# Substitutions in an antibody Fv against a DUF4160 domain-containing protein

Target, a DUF4160 domain-containing protein from Desulfovibrionaceae: MGTIKRFGKVRLAVFGGEHGRAHFHLAGPGFQCSLDLETLEMLASDAPPAVLRQVREWARANHDVIMAAWEEWNE

Starting design, an antibody Fv given as heavy chain then light chain: VH: EVQLVESGGGLVQPGKSLKLSCEASGFTFSVYDMHWVRQAPGRGLESVAYISSDGSTTKYADAVKGRFTVSRDNAKNLLFLQMNILKSEDTAMYYCARHFTTLDYWGQGTMVTVSS VL: DIQMTQSPSSLPASLGDRVTINCQASQDISDGLNWYQQKPGKAPKLLIYYADLLQDGVPSRFSGSGSGRDSSFTISSLESEDIGSYYCQQHYTLSVTFGPGTKLEIK

Structure prediction before any mutation:
């Protein structure tokens, strides 16, 4: 668990012991948030729109990577 | 503004019970995980208990497992710590903190003293 | 449980000094490390998260670095308001653990 991808100073992370829907966290300068792994909708907090666009593009192309990390730490 | 206010501390004898409360305001309480952290006088910070935003997952420090129970009431914006079978080593300032991968907001604490 | 250590335990320093505090974890925690400041009689305050990200409202003289087991925290030029205790804390697991703390004092 922890950071699995960086976009400069922005981190995409998956944590163990989580509950509910599969999700991941973003953290960067001045923000932290969480997104649904399947829909990529914001679950909590916010992030800069440019960061969200970059992350969502990567996450769509790399869904299996994020899901594998979720399953490794949350099964 | 985010505020967390603990209450329920006091002087209690060993073996007795005490229930702490934390009232949250200024944010959507139900979407954040919460944490209890304690600090014995003159000592460092020690994690006590974690509870997920919907209350379905809890974690405890080994020193309190089986004696303490964390719970929450999301309709009332309240976090609780039920402390049973209190010991002198449980004497500490007890803080509640908002947990979103970090402990970014803390209350000012409530003091618990366990003494004969 | 992931054990955390800090060095030094006490750090006397002069105003304007560059101050560095070290933190070690018992296992690889990647960048899952936070730093907190606690002034006497006050609640802890988050300064740095994910090893090197600065919390809003924290002066730029504070910085952090590190990954894996070793991390450090630096104040580039010590000011009188920086007196207090500093704690590292891993957030690699939900069962978070803190370092024992470093007391920073003006000599």
């Amino acid at each position: 668990m922890g950071t699995i991808k960086r976009f400069g100073k922005v981190r995409l992370a998956v944590f163990g012991g989580e509950h509910g829907r599969a999700h991941f966290h973003l953290a960067g300068p001045g923000f932290q948030c969480s997104l649904d792994l399947e829909t990529l909708e914001m679950l909590a907090s916010d992030a800069p729109p440019a960061v969200l666009r970059q992350v969502r593009e990567w996450a769509r192309a790399n869904h299996d990577v994020i899901m594998a990390a979720w399953e490794e730490w949350n099964e | 503004e985010v505020q967390l206010v603990e209450s329920g501390g006091g002087l209690v004898q060993p073996g007795k019970s005490l229930k702490l409360s934390c009232e949250a305001s200024g944010f959507t309480f139900s979407v954040y995980d919460m944490h209890w952290v304690r600090q014995a006088p003159g000592r460092g910070l020690e994690s006590v208990a974690y509870i997920s935003s919907d209350g379905s997952t809890t974690k405890y420090a080994d020193a309190v497992k089986g004696r303490f129970t964390v719970s929450r009431d999301n309709a009332k914006n309240l976090l609780f710590l039920q402390m049973n079978i209190l010991k002198s080593e449980d004497t500490a300032m007890y803080y509640c903190a908002r947990h979103f991968t970090t402990l970014d907001y803390w209350g000012q604490g409530t003091m618990v003293t366990v003494s004969s | 449980d992931i054990q955390m250590t800090q060095s030094p335990s006490s750090l006397p320093a002069s105003l304007g000094d560059r101050v560095t505090i070290n933190c070690q974890a018992s296992q690889d925690i990647s960048d899952g490390l936070n730093w907190y400041q606690q002034k006497p009689g006050k609640a802890p305050k988050l300064l740095i998260y994910y090893a090197d990200l600065l919390q809003d409202g924290v002066p730029s003289r504070f910085s952090g670095s590190g990954s894996g087991r070793d991390s450090s925290f630096t104040i580039s030029s010590l000011e009188s308001e920086d007196i207090g205790s500093y704690y590292c804390q891993q957030h690699y697991t939900l069962s978070v653990t803190f370092g024992p703390g470093t007391k920073l004092e003006i000599k």

Every structure and every binding outcome described here comes from a structure prediction model; none has been measured. HC marks the heavy chain of the binder and LC its light chain, and residues without a chain label belong to the target. Numbering runs sequentially along each chain, so it does not follow the usual antibody schemes.

## The site

The modelled site combines three surfaces. Strand residues R6 and R11 supply positive charge, with A13, A27 and G28 close by. A second strand patch, Q32, C33 and S34, lies next to the loop residues A44 and S45. A glycine-rich loop, G15 excepted because that position is F15, runs through G16, G17, E18 and H19, and the helix residue W73 stands near it.

In the starting design, the light chain covers the arginines. LC D31 and LC D52 form salt bridges there, while LC Y50 and LC L53 pack around R11. LC Y49 reaches the backbone of G28 and G30. The heavy chain covers the second strand patch through HC F100, HC T101 and HC T102, and HC S52 and HC S53 meet H19. HC D33 sits close to E18, a pairing of like charges. This design is the first current lead.

## 1. HC S53->L with LC H91->Y

HC S53, in CDR-H2, hydrogen-bonds to H19. LC H91, in CDR-L3, packs on F15. The variant replaces the first with a larger hydrophobic residue and the second with another aromatic one.

Binding with HC S53->L and LC H91->Y is predicted to worsen, so the starting design remains the current lead. HC L53 has no steady contact with the target, whereas LC Y91 still packs on F15. LC Y50 also loses its backbone hydrogen bond to R11. Leucine's side chain cannot replace serine's hydrogen bond, which may contribute, but the pair does not show which substitution matters more.

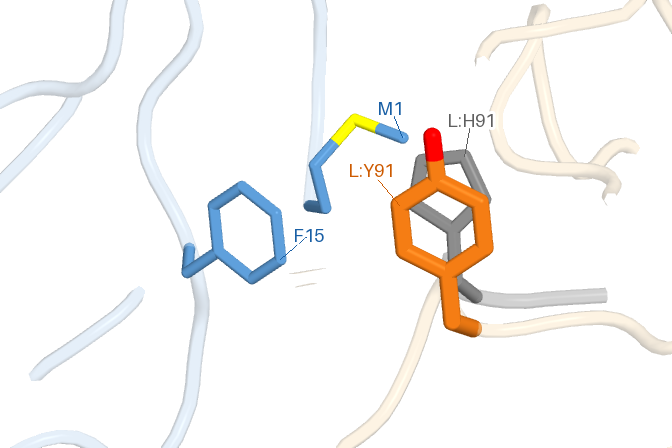
Close-up of LC H91->Y with target residues M1 and F15; the old side chain is gray, the new one orange and the target blue. Dashes in these pictures mark polar contacts in a single prediction; some don't hold up in repeat predictions, and the text doesn't count them.

## 2. LC Y50->Q

LC Y50, in CDR-L2, packs on R11, A13, F15 and A27, and its backbone hydrogen-bonds to R11. Glutamine keeps some polarity but has no aromatic ring.

In the LC Y50->Q variant, the predicted bond with the target is far weaker than in the current lead, which stays in place. The model no longer settles on a reliable placement of the binder, so no new contacts can be read for Q50. The likely reason is the loss of the broad aromatic surface that covers R11 and its neighbours.

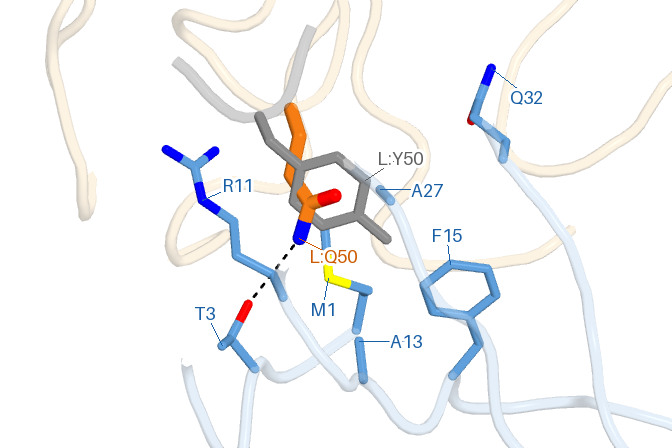
Close-up of LC Y50->Q with target residues M1, T3, R11, A13, F15, A27 and Q32.

## 3. HC S56->E

HC S56, in CDR-H2, makes only marginal contact with H19. Glutamate is longer and negatively charged.

Introduced into the current lead, HC S56->E produces no net change in predicted binding, and the lead is kept. HC E56 finds no steady partner on the target. Since the serine contributes little contact to begin with, a neutral result is plausible: the added charge apparently neither finds a partner nor causes a clash that matters.

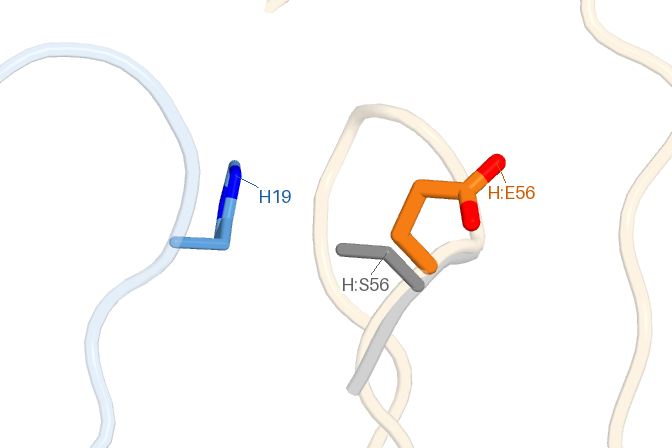
Close-up of HC S56->E with target residue H19.

## 4. LC Y49->I with LC D52->Q

LC Y49 is a framework residue whose side chain hydrogen-bonds to the backbone of G28 and G30 and packs on Q32. LC D52, in CDR-L2, forms a salt bridge with R11. The variant puts a purely hydrophobic residue at the first position and a neutral one at the second.

Note: LC Y49->I with LC D52->Q is expected to weaken the complex with the target severely, so the lead does not change. No dependable pose emerges from which to read new contacts. Isoleucine cannot make the tyrosine's side-chain hydrogen bonds, and glutamine cannot form a salt bridge. Either loss could be responsible, and this variant cannot separate them.

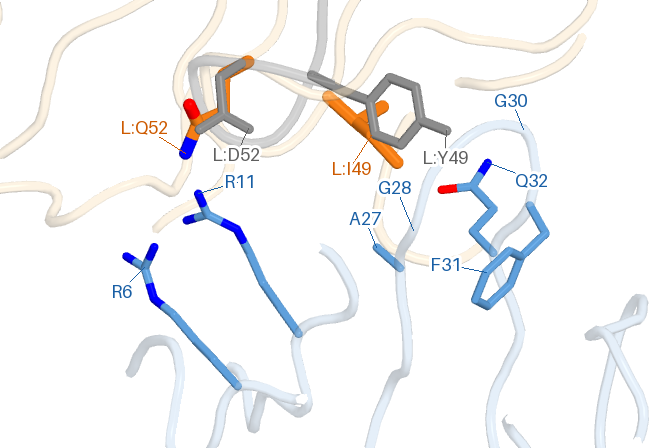
Close-up of LC Y49->I and LC D52->Q with target residues R6, R11, A27, G28, G30, F31 and Q32.

## 5. LC D52->T

Here LC D52 changes alone, with LC Y49 left intact. The aspartate's salt bridge with R11 is again the contact at stake, and threonine is smaller in reach and uncharged.

Binding with LC D52->T is predicted to worsen greatly, and the current lead stands. The model again gives no trustworthy placement. The loss of negative charge opposite R11 is the probable cause. Because this substitution acts alone, it shows that a change at position 52 can be enough for a large predicted loss; the share of LC Y49 in the previous variant remains unknown.

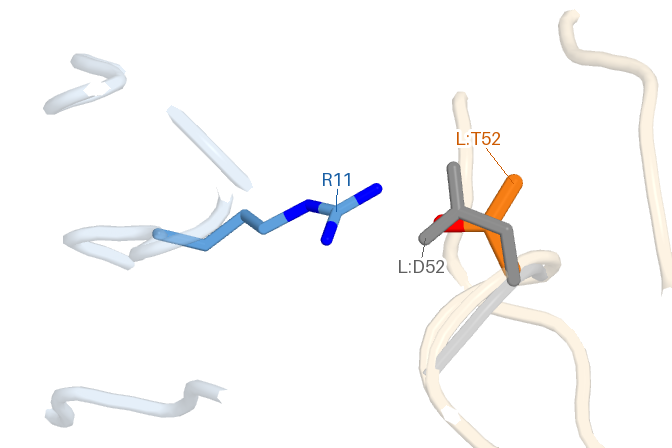
Close-up of LC D52->T with target residue R11, the variant laid onto the earlier design's pose.

## 6. LC Y50->D

This variant returns to LC Y50, which packs on R11, A13, F15 and A27 and hydrogen-bonds to R11 through its backbone. Aspartate swaps the ring for a short, negatively charged side chain close to an arginine.

In the LC Y50->D variant, the modelled bond with the target is much weaker than in the current lead, which is retained. There is no confident arrangement to inspect. An acid near R11 might look attractive, but it apparently does not make up for the lost aromatic packing.

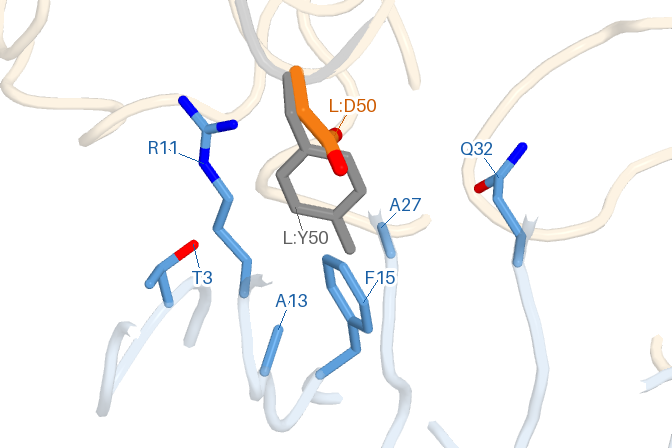
Close-up of LC Y50->D with target residues T3, R11, A13, F15, A27 and Q32, the variant laid onto the earlier design's pose.

## 7. HC T101->A with LC S95->P

HC T101, in CDR-H3, packs on F15 and H25 and hydrogen-bonds to Q32. LC S95, in CDR-L3, has no steady contact with the target. Alanine removes the threonine's hydroxyl, and proline makes the light-chain loop more rigid.

Introduced into the current lead, HC T101->A with LC S95->P produces a gain in predicted binding, and this variant becomes the new lead. HC A101 still packs on F15 and H25 but gives up the bond to Q32, and LC P95 remains out of contact. Nearby, LC Y92 gains a backbone-to-backbone hydrogen bond with G16 and packs on W73, while the side chain of LC T93 bonds to the backbone of G16. LC Y50 loses its backbone bond to R11. The new CDR-L3 contacts may account for the gain, but neither substitution can be credited separately.

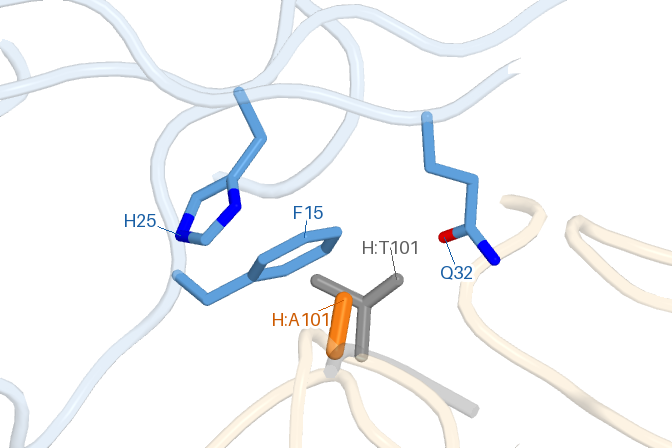
Close-up of HC T101->A with target residues F15, H25 and Q32.

## 8. HC V31->S

HC V31, in CDR-H1, packs on A44. Serine is smaller and polar.

Note: HC V31->S is expected to leave the complex with the target essentially unchanged, so the lead carries on as before. HC S31 makes only slight contact with L43 and A44. The valine's small hydrophobic contact appears to add little at this position.

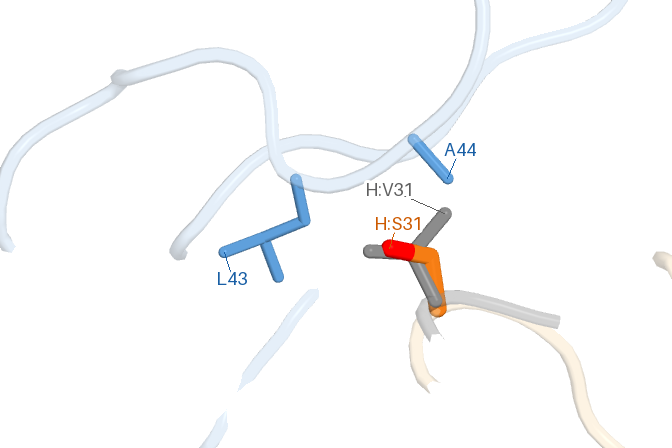
Close-up of HC V31->S with target residues L43 and A44.

## 9. LC T93->I

LC T93, in CDR-L3, packs on G16 and hydrogen-bonds to its backbone through the side chain. Isoleucine gives up that bond in exchange for a larger hydrophobic surface.

Binding with LC T93->I is predicted to improve, and the variant is adopted as the current lead. LC I93 keeps its packing on G16 and now also packs on W73. Hydrophobic contact with the tryptophan probably outweighs the lost hydrogen bond.

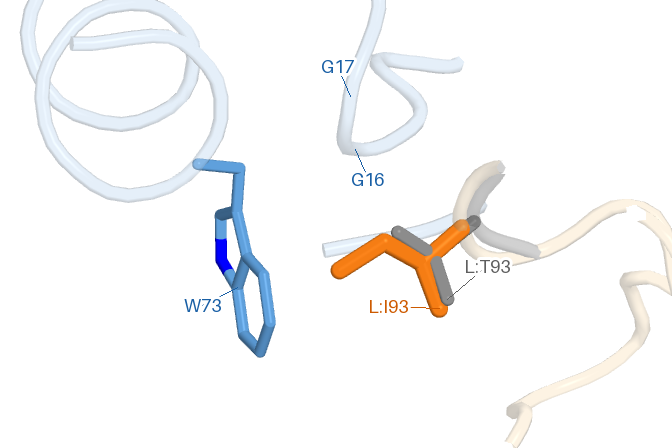
Close-up of LC T93->I with target residues G16, G17 and W73.

## 10. LC Y50->K

In the present lead, LC Y50 packs on R11, F15 and A27. Lysine is long and flexible, and it carries a positive charge.

In the LC Y50->K variant, the bond with the target is predicted to be far weaker than in the current lead, which is unchanged. No reliable pose is available. Lysine lacks the ring and brings like charge towards R11. Glutamine, aspartate and lysine differ in charge, yet all fare far worse here, which points to the missing aromatic ring as their shared fault.

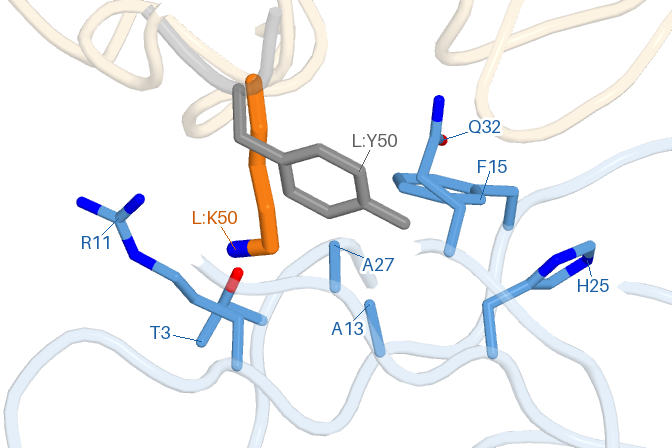
Close-up of LC Y50->K with target residues T3, R11, A13, F15, H25, A27 and Q32, the variant laid onto the earlier design's pose.

## 11. LC D56->S

LC D56, in CDR-L2, makes only passing contact with G30. Serine is smaller and removes the charge.

Introduced into the current lead, LC D56->S produces no net change in predicted binding, and the lead is kept. LC S56 has the same slight contact with G30. Unlike LC D52, this aspartate has no charged partner on the target, so losing its charge plausibly costs little.

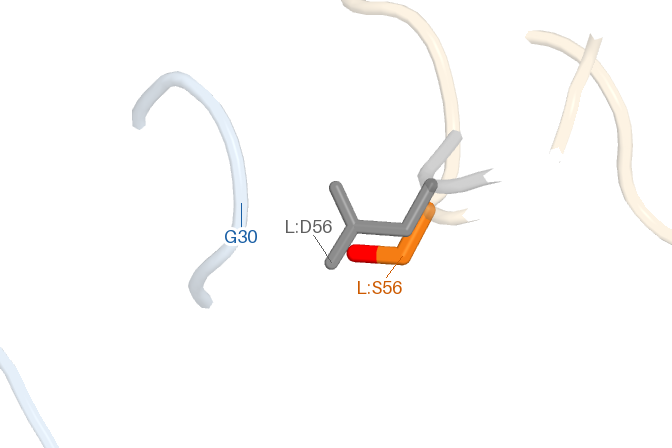
Close-up of LC D56->S with target residue G30.

## 12. HC K59->N

HC K59, in CDR-H2, packs on G17 and hydrogen-bonds to H19. Asparagine is shorter and uncharged.

Note: HC K59->N is expected to leave the strength of the complex about where it was, and the lead does not move. HC N59 has no steady contact with the target. The contacts do not explain why losing both interactions costs so little.

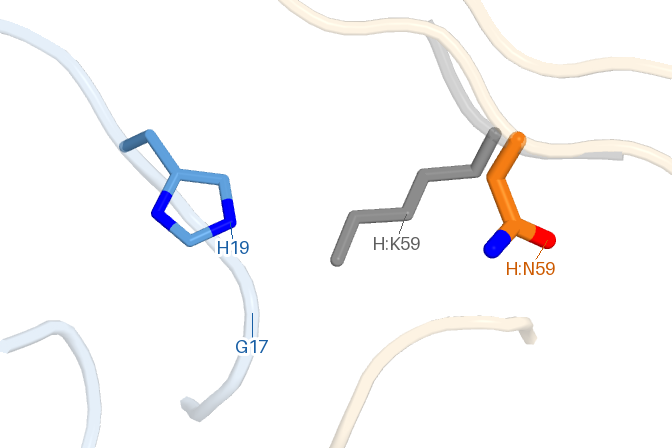
Close-up of HC K59->N with target residues G17 and H19.

## 13. LC I93->F with LC L94->W

LC I93 packs on G16 and W73. Its neighbour LC L94 shares a backbone-to-backbone hydrogen bond with G16 and packs on G17 and E18. Both residues are replaced by larger aromatic ones.

Binding with LC I93->F and LC L94->W is predicted to worsen greatly, leaving the current lead in place. LC F93 still packs on W73 but not on G16, and LC W94 has no steady contact. LC Y92 also loses its backbone bond with G16 and its packing on W73. New contacts from HC K59 to G17 and from LC Y50 to R11 and A13 do not compensate. The added bulk may disturb the loop's fit, though the two substitutions cannot be told apart.

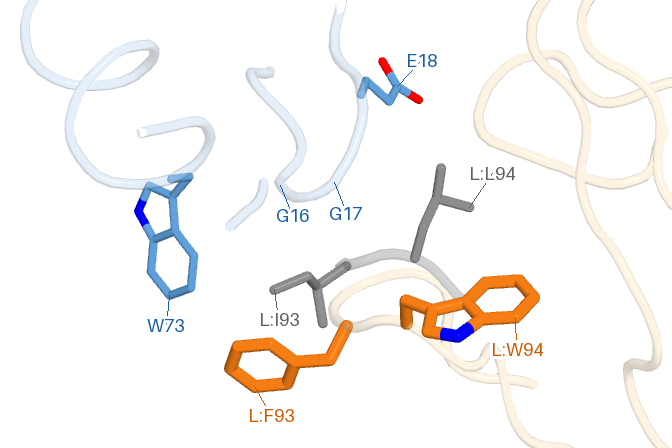
Close-up of LC I93->F and LC L94->W with target residues G16, G17, E18 and W73.

## 14. HC F100->L

HC F100, in CDR-H3, packs on Q32, C33, S34, A44 and S45. Leucine remains hydrophobic but is smaller and not aromatic.

In the HC F100->L variant, the predicted bond with the target is stronger than in the current lead, and the variant takes over that role. HC L100 packs on Q32, C33 and A44, a smaller set than before, while HC T102 gains packing on Q32. A more compact hydrophobic side chain may suit this patch better, although the contact list alone does not account for the gain.

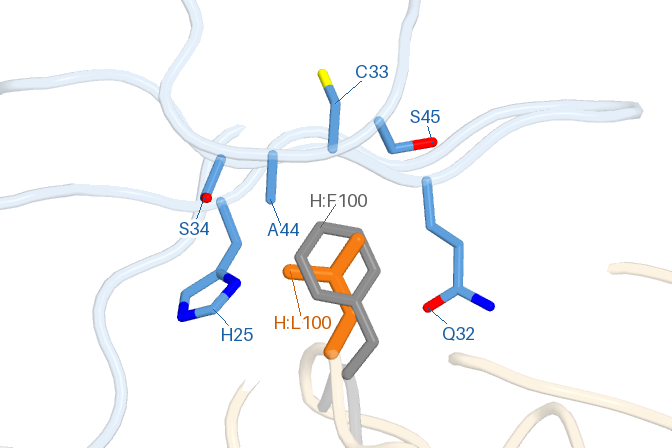
Close-up of HC F100->L with target residues H25, Q32, C33, S34, A44 and S45.

## 15. LC L53->V with LC H91->D

LC L53, in CDR-L2, packs on R11, A27, G28 and P29. LC H91 packs on F15. Valine is a shorter hydrophobic residue, and aspartate replaces an aromatic ring with a negative charge.

Introduced into the current lead, LC L53->V with LC H91->D produces a large loss in predicted binding, and the lead holds its place. The model offers no confident pose to examine. A charged group facing the hydrophobic F15 is one plausible fault and reduced packing at position 53 is another; the variant does not distinguish them.

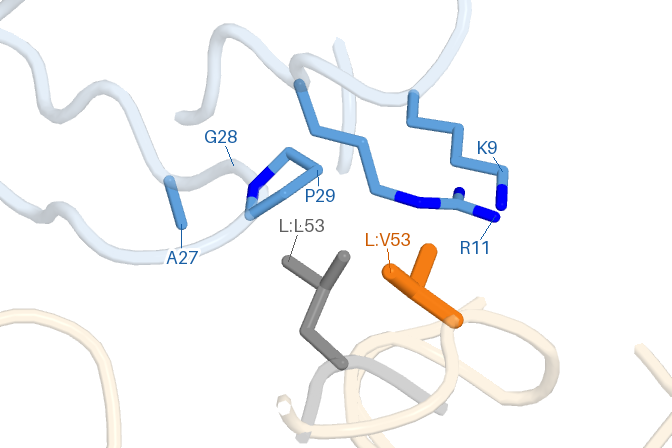
Close-up of LC L53->V with target residues K9, R11, A27, G28 and P29.

## 16. HC L100->Y

HC L100 packs on Q32, C33 and A44. Tyrosine restores an aromatic ring at this position and adds a hydroxyl group.

Note: HC L100->Y is expected to weaken the complex with the target, so leucine is retained in the lead. HC Y100 packs on Q32, C33 and S45 but loses A44, and HC A101 no longer packs on H25. As with phenylalanine, the larger aromatic side chain ranks below leucine, which suggests that bulk is a disadvantage here.

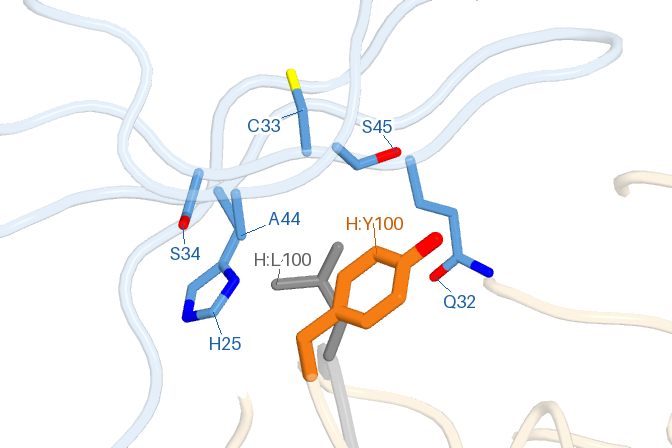
Close-up of HC L100->Y with target residues H25, Q32, C33, S34, A44 and S45.

## 17. LC L53->E

LC L53 is now changed alone. It packs on R11, A27, G28 and P29, and glutamate replaces its hydrophobic side chain with a charged one.

Binding with LC L53->E is predicted to worsen greatly, and the current lead is not displaced. No dependable placement results. Although R11 is close by, a negative charge appears to be a poor substitute for hydrophobic packing against A27 and P29.

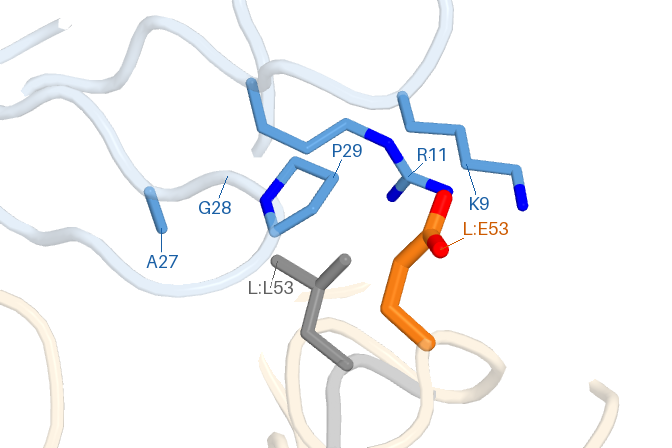
Close-up of LC L53->E with target residues K9, R11, A27, G28 and P29.

## The final design

The best design overall is the lead established by HC F100->L. It also carries HC T101->A, LC S95->P and LC T93->I, and its binding is predicted to be far better than that of the starting design.

Final design, heavy chain then light chain: VH: EVQLVESGGGLVQPGKSLKLSCEASGFTFSVYDMHWVRQAPGRGLESVAYISSDGSTTKYADAVKGRFTVSRDNAKNLLFLQMNILKSEDTAMYYCARHLATLDYWGQGTMVTVSS VL: DIQMTQSPSSLPASLGDRVTINCQASQDISDGLNWYQQKPGKAPKLLIYYADLLQDGVPSRFSGSGSGRDSSFTISSLESEDIGSYYCQQHYILPVTFGPGTKLEIK

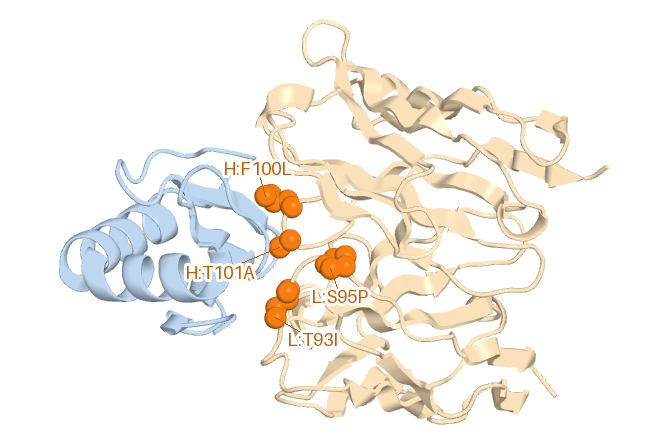
The whole final complex, with the target pale blue, the binder pale orange and the side chains that differ from the start shown as orange spheres.

## What this target wants from a binder

The predictions favor a light chain that holds the R11 region with both charge and packing. Position LC 52 needs a negative charge: threonine alone brings a large predicted loss, and glutamine fails in a pair. LC 50 needs an aromatic side chain, since glutamine, aspartate and lysine all fare far worse than tyrosine. LC 53 favors leucine; glutamate is strongly disfavored, while valine was tried only alongside another change. LC D31, which bridges R6 and R11, was never varied, so its importance is inferred from its contacts alone.

Near G16 and W73, the predictions favor a medium-sized hydrophobic residue at LC 93, where isoleucine outranks threonine. Placing large aromatics at LC 93 and LC 94 together is best avoided, though the blame cannot be divided. At HC 100, compact leucine is preferred over phenylalanine and tyrosine. Alanine at HC 101 and proline at LC 95 arrived together, so their separate value is open.

The changes tested at HC 31, HC 56, HC 59 and LC 56 make little predicted difference. These positions offer more freedom than the light-chain residues around R11, where the predictions advise against giving up the aspartate's charge, the tyrosine's ring or the leucine's hydrophobic surface.